Substitutions in a minibinder against a CopG domain-containing protein

The target is a ribbon-helix-helix CopG domain-containing protein from Streptomyces.

Target sequence: MTAEFHMKLDEGMLGYFREIADEMAGRFGISRAEAVARVSERYGGTEISPYPDLMCHELPEFWAYGLYYYPDDAGRLPTGDADAGVDLARLRIRPRPPEDSPVWTLRGDLRGGGEA

Starting binder sequence: MSKEELEEKREELRDKIGGIIIRLAKQAGVDTSEMEKEFEETKDSEEMFQLVYNYLEIVKEEADERNKKKIEALMEYVKQYM

Predicted structure:
């Protein structure tokens, strides 16, 4: 759904990006509107392959962590070695998208693509 | 798909697939140092895909149920390009 995210997405990929946004909201305590904005800020204008794009073989939290945090000094995020090597308290959070950015698409229209 | 188109797809995908398997392996608690070295040293894209498939079999044995399903799906994806 072009109204929700700034990428052209078929039904399968829309569902996957919604999973990523849901992981962000649940894990990091941000609104779904902010999660969607962060996804669009990173991927806006990018061509997304038809479902299943290769990215779908990652767990959705892999993308969620990368969209929310900068990696640590060793380039790590908590998706492979989380319990052994990454200290969440030390990770820096990526800036919230500017309030006037067009990526803030969730306003009262939360229908999303194709009745998903 | 022509042989040349297949080679182009393999070259396009090999680094992304290598990254995915490395991350799945790390989540499963599998040491990735040897597979990372082999991925960098392998020049032939067809050999790379065979190597990835073989490592996916190893990682699957160590993975939890959710990750086993992701690994199995990726193995089927990789087969299309072997």
């Amino acid at each position: 759904m072009t109204a929700e995210f700034h990428m052209k997405l078929d039904e399968g990929m829309l569902g996957y990006f919604r999973e990523i946004a849901d992981e962000m909201a649940g894990r990091f305590g941000i609104s779904r509107a902010e999660a969607v904005a962060r996804v669009s800020e990173r991927y806006g204008g990018t061509e997304i392959s038809p479902y299943p794009d290769l990215m779908c073989h990652e767990l959705p939290e892999f993308w969620a962590y990368g969209l929310y945090y900068y990696p640590d000094d060793a380039g790590r995020l908590p998706t492979g070695d989380a319990d052994a090597g990454v200290d969440l308290a030390r990770l820096r959070i990526r800036p919230r998208p500017p309030e006037d950015s067009p990526v803030w698409t969730l306003r009262g229209d939360l229908r999303g693509g194709g009745e998903a | 798909m022509s042989k040349e188109e297949l080679e182009e797809k393999r070259e396009e995908l090999r680094d992304k697939i290598g990254g995915i398997i490395i991350r799945l392996a790390k989540q499963a608690g599998v040491d990735t140092s040897e597979m990372e070295k082999e991925f960098e040293e392998t020049k032939d894209s067809e050999e790379m895909f065979q190597l990835v498939y073989n490592y996916l079999e190893i990682v699957k044995e160590e993975a939890d149920e959710r990750n086993k399903k992701k690994i199995e799906a990726l193995m089927e994806y990789v087969k299309q390009y072997m």

Every structure and binding outcome described here is a computational prediction rather than a measurement.

Trial 1. The starting design, serving as the parent sequence, receives I20L and L74F. Binder Ile20, in helix 1, lies against target Leu54, His57 and Glu58, while binder Leu74, in helix 4, meets the same histidine. Predicted binding is reduced, and no reliable pose emerges to show which substitution is responsible.

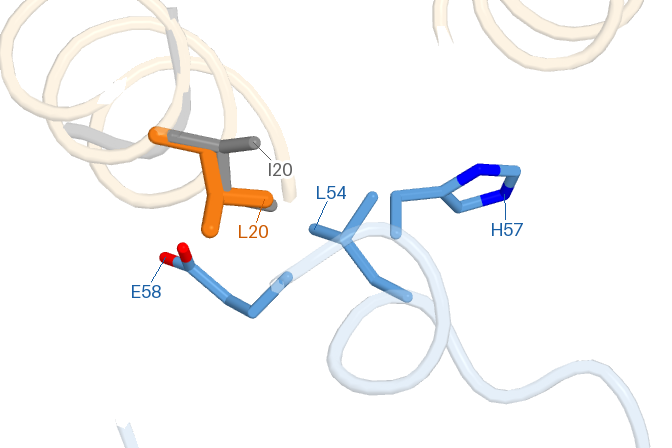
I20L overlaid on the parent pose, with the old side chain gray, the new one orange, and target Leu54, His57 and Glu58 blue. Each close-up shows one of several predicted models, with close polar atoms joined by dashes; a bond that most other predictions lack is treated as absent in the text.

Trial 2. I20S is paired with R66G, which replaces a helix 4 arginine salt-bridged to target Glu61. The pair is predicted to diminish binding. The binder's placement is uncertain, but lost nonpolar bulk, a lost charge pair or glycine's flexibility could each contribute.

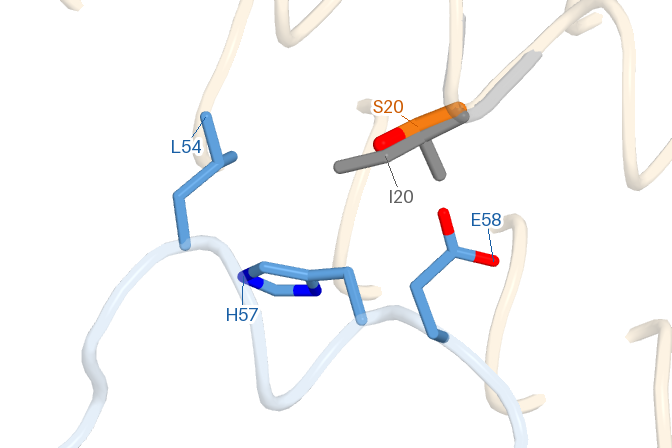
I20S overlaid on the parent pose beside target Leu54, His57 and Glu58.

Trial 3. Q27K replaces a helix 1 glutamine resting on target Leu59, and L74F replaces the leucine against target His57. Predicted binding is greatly improved, and this variant becomes the parent sequence. Binder Lys27 keeps the Leu59 contact and forms a salt bridge to target Glu61, despite the nearby positive charge of target Arg27, while Phe74 lies against the histidine. Binder Ile17 loses target Leu54, and binder Arg66 loses Glu61. The new charge pair, the broader aromatic surface or both may account for the gain.

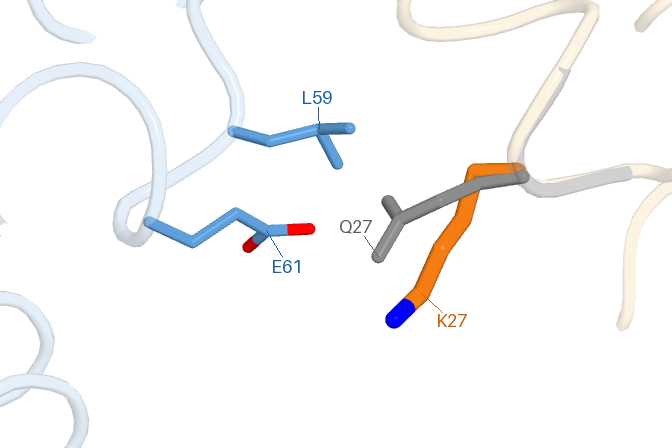
Q27K beside target Leu59 and Glu61, with the earlier binder overlaid on the new pose.

Trial 4. Y77I replaces a helix 4 tyrosine that covers target Leu54 and His57. The modelled interface deteriorates sharply. In a shifted pose, Ile77 touches both, along with target Pro52 and Cys56. Binder Arg66 and Lys70 gain salt bridges, but Ile20, Arg23 and Leu24 lose their respective contacts with target Glu58, Phe62 and Leu59. The tyrosine ring may help maintain the orientation that seats helix 1.

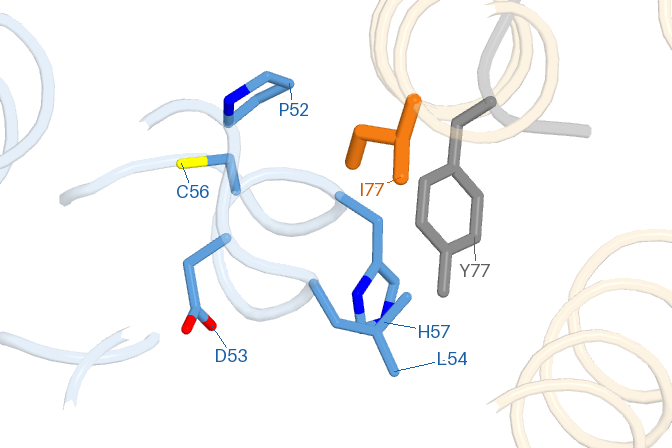
Y77I with target Pro52, Leu54, Cys56 and His57.

Trial 5. R23I alters a helix 1 arginine that forms a salt bridge with target Glu58 and leans on target Phe62 and Thr79. It is predicted to be strongly deleterious. No dependable pose results, plausibly because isoleucine has neither the charge nor the reach of arginine.

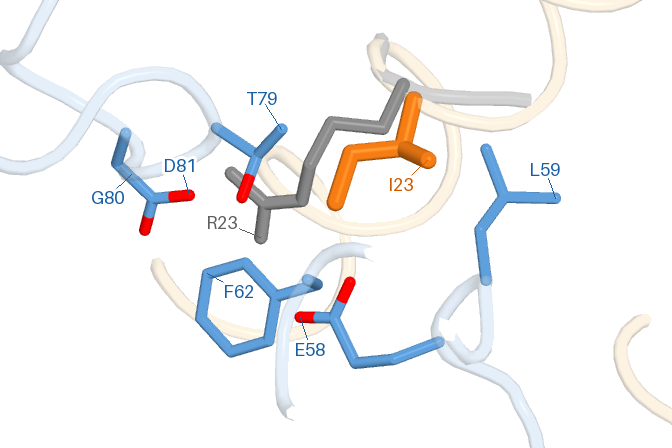
R23I overlaid on the parent pose near target Glu58, Phe62 and Thr79.

Trial 6. Y77R exchanges the ring on target Leu54 and His57 for a flexible, charged chain. Predicted binding is greatly reduced, and the new contacts are unresolved. As with isoleucine, the missing aromatic face is a likely cause.

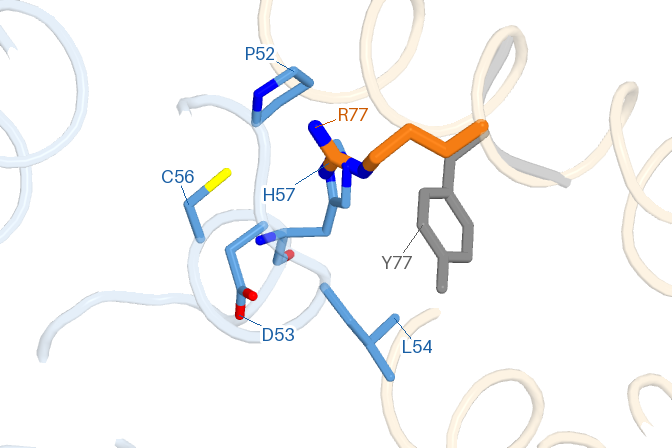
Y77R overlaid on the parent pose near target Pro52, Leu54 and His57.

Trial 7. R23L removes the arginine paired with target Glu58, while A73L enlarges a helix 4 alanine that only grazes target His57. Together they are predicted to diminish binding severely, leaving no trustworthy pose. Loss of the salt bridge may suffice, although crowding at position 73 is also possible.

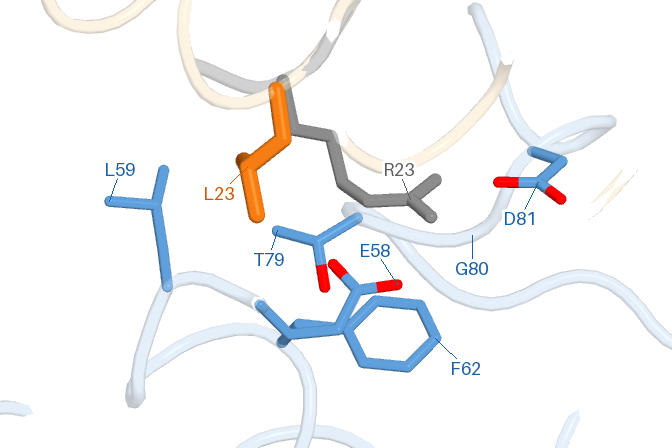
R23L overlaid on the parent pose near target Glu58, Phe62 and Thr79.

Trial 8. K70L replaces a helix 4 lysine that hydrogen-bonds to the backbone of target Cys56 and Glu58 and touches target Leu59. The modelled interface deteriorates markedly, with no clear binding arrangement. Leucine offers neither charge nor side-chain hydrogen bonds, suggesting that the lysine's amino group matters.

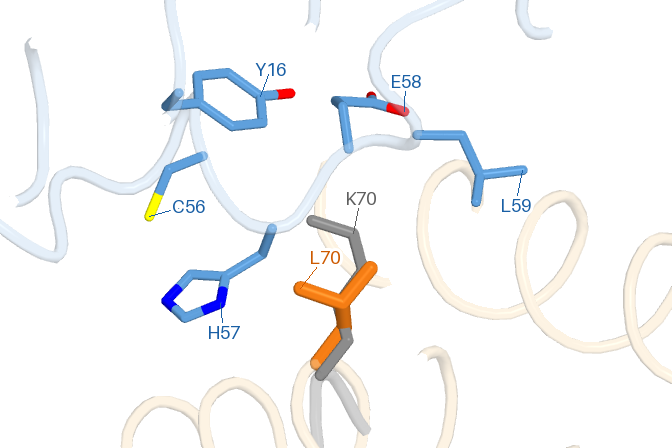
K70L overlaid on the parent pose near target Cys56, Glu58 and Leu59.

Trial 9. Q80G removes a helix 4 side chain that has no consistent contact with the target. Predicted binding is essentially unchanged, and the parent sequence is retained. Glycine makes no lasting contact either, so the position probably lies outside the interface.

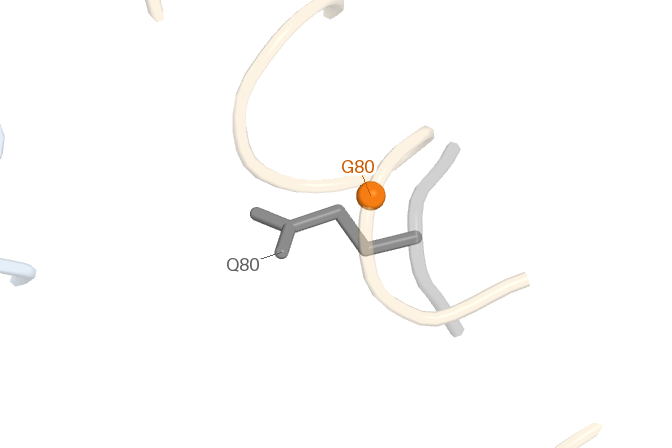
Q80G, with no target residue near enough to be drawn.

Trial 10. R23Y puts an aromatic ring where arginine meets target Glu58, Phe62 and Thr79. Predicted binding is much reduced, and the pose is indeterminate. Tyrosine could in principle pack against phenylalanine, but bulk apparently cannot replace the positive charge.

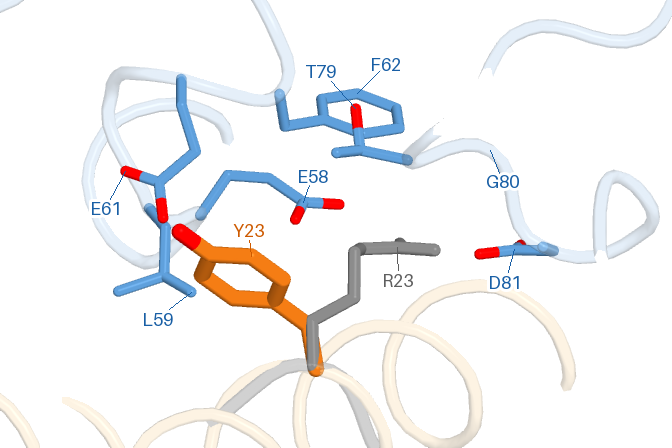
R23Y overlaid on the parent pose near target Glu58, Phe62 and Thr79.

Trial 11. L24P changes a helix 1 leucine that rests against target Leu59. The substitution is predicted to be highly deleterious, and the binder cannot be placed reliably. Proline lacks a backbone amide hydrogen and probably distorts this contact-bearing helix.

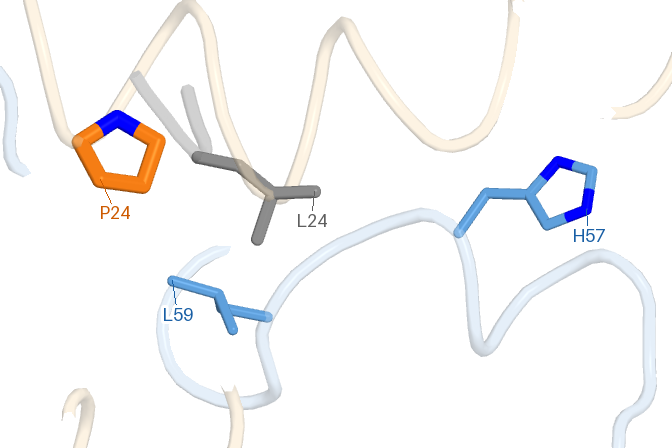
L24P with target His57 and Leu59.

Trial 12. K16I and I20L alter two helix 1 residues that share target Leu54, with Ile20 also reaching target His57 and Glu58. Predicted binding is sharply reduced, and contacts cannot be assigned. I20L also appears in trial 1, hinting that isoleucine's branching matters, but neither trial isolates it.

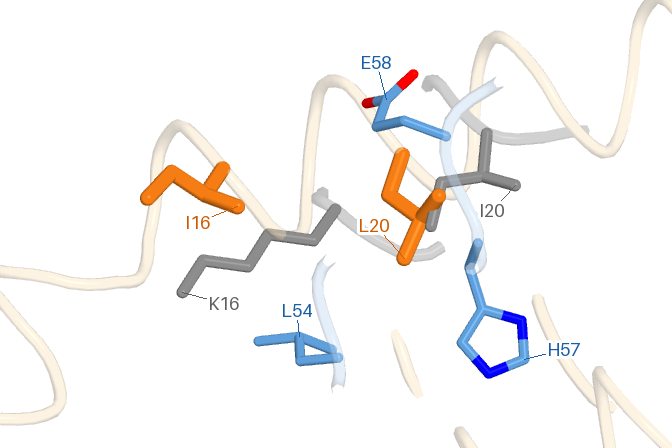
K16I and I20L with target Leu54, His57 and Glu58.

Trial 13. I20W enlarges one side chain on target Leu54 and His57, while Y77S shrinks another. The modelled interface deteriorates severely and has no well-defined pose. Tryptophan may crowd the patch and serine may leave it uncovered, though their effects cannot be separated.

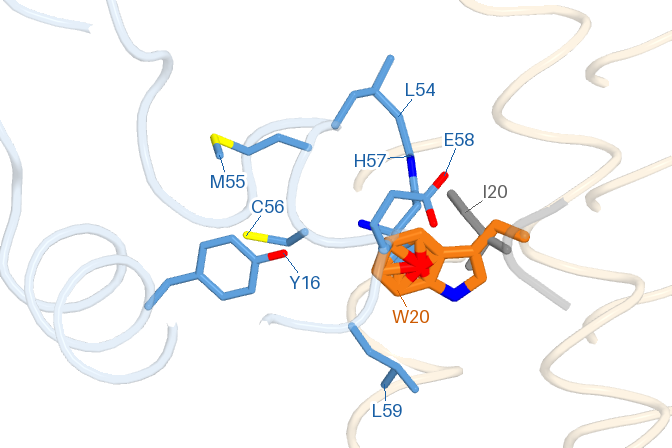
I20W with target Tyr16 and the stretch from Leu54 to Leu59.

Trial 14. R23I and K27M replace the helix 1 partners of target Glu58 and Glu61 with nonpolar residues. The combination is predicted to diminish binding greatly, and the geometry is uncertain. Neither salt bridge can form, but R23I alone already carries a large penalty, so the contribution of K27M is unknown.

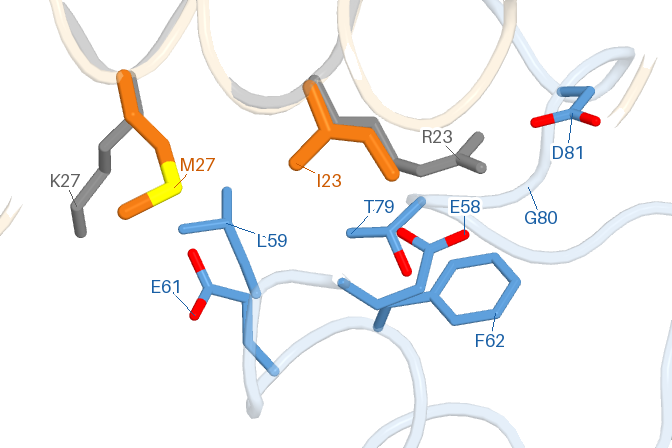
R23I and K27M overlaid on the parent pose near target Glu58, Leu59, Glu61 and Phe62.

Trial 15. I20K introduces a charge where isoleucine contacts target Leu54, His57 and Glu58. It is predicted to be strongly deleterious, yielding no reliable placement. Despite the neighbouring glutamate, this site seems to favor compact nonpolar packing, perhaps because shielding a charge from water is costly.

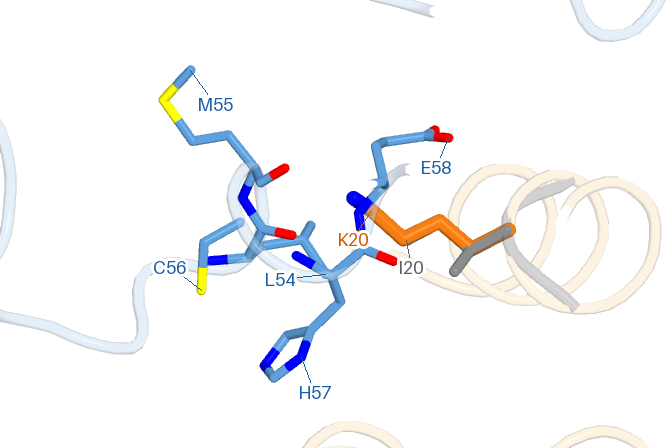
I20K overlaid on the parent pose near target Leu54, His57 and Glu58.

Trial 16. L24Q changes the leucine on target Leu59, and Y77P changes the tyrosine on target Leu54 and His57. Predicted binding is greatly reduced, with the pose unresolved. Proline removes the aromatic ring and may disrupt helix 4, so little can be concluded about glutamine at position 24.

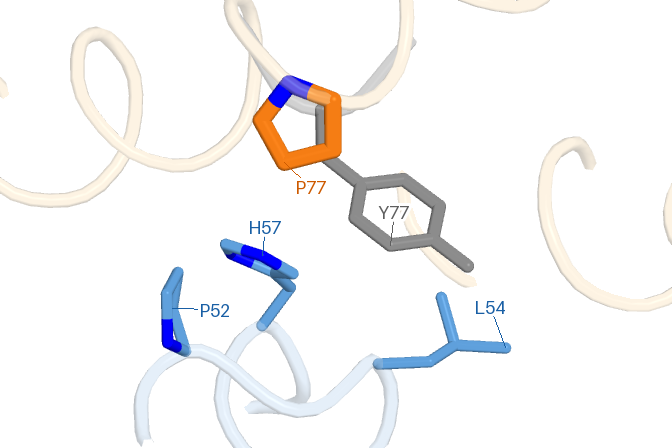
Y77P overlaid on the parent pose near target Pro52, Leu54 and His57.

Trial 17. L24H replaces the leucine against target Leu59 with a polar ring. It is predicted to boost binding and joins the parent sequence. Binder His24 preserves that contact and adds a hydrogen bond to the backbone of target His57, a likely source of the gain. Binder Lys70 also trades its backbone hydrogen bonds and Leu59 contact for a salt bridge to target Glu19, which may contribute.

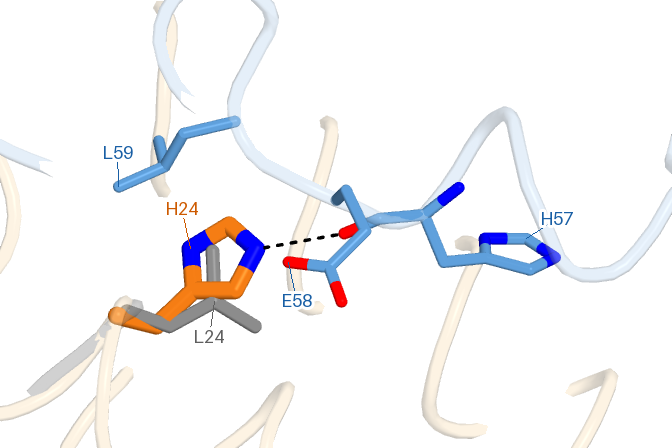
L24H with target His57, Glu58 and Leu59.

Trial 18. F74K substitutes lysine for the helix 4 ring lying against target His57. The modelled interface deteriorates greatly, leaving no dependable pose. A flexible, charged chain is probably a poor replacement for a nonpolar face against the histidine.

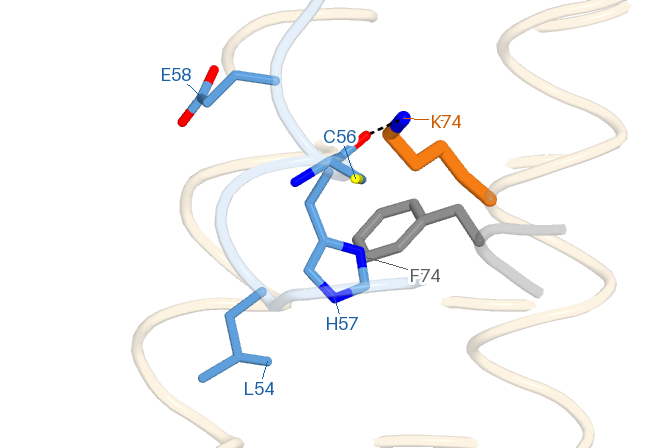
F74K with target Leu54, Cys56, His57 and Glu58.

The best design overall carries Q27K, L74F and L24H, and its predicted binding is greatly improved over the start, with a confidently modelled interface.

Final binder sequence: MSKEELEEKREELRDKIGGIIIRHAKKAGVDTSEMEKEFEETKDSEEMFQLVYNYLEIVKEEADERNKKKIEAFMEYVKQYM

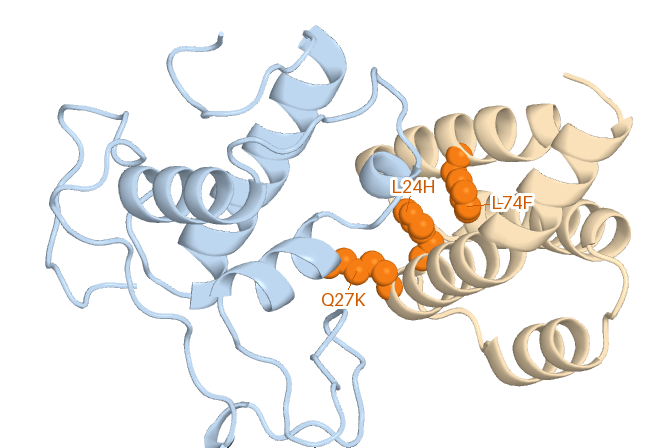
The final complex, with the target pale blue, the binder pale orange and the side chains that differ from the start as orange spheres.

The predictions favor a binder whose helices 1 and 4 cover target Leu54 and His57 with nonpolar surface: a compact isoleucine at position 20 and aromatic rings at 74 and 77, flanked by Lys16. At binder position 24 they favor histidine, which combines packing on target Leu59 with a hydrogen bond to the target backbone. Around this patch, positive side chains meet the target's acidic residues. Binder Arg23 pairs with target Glu58, Lys27 with target Glu61 and Asp81, and Arg66 and Lys70 with target Glu19, although the benefit of Lys27 is seen only together with Phe74. The predictions disfavor uncharged, hydrophobic replacements at binder positions 23 and 70, lysine at 20 or 74, loss of the ring at 77, and proline within the contacting helices.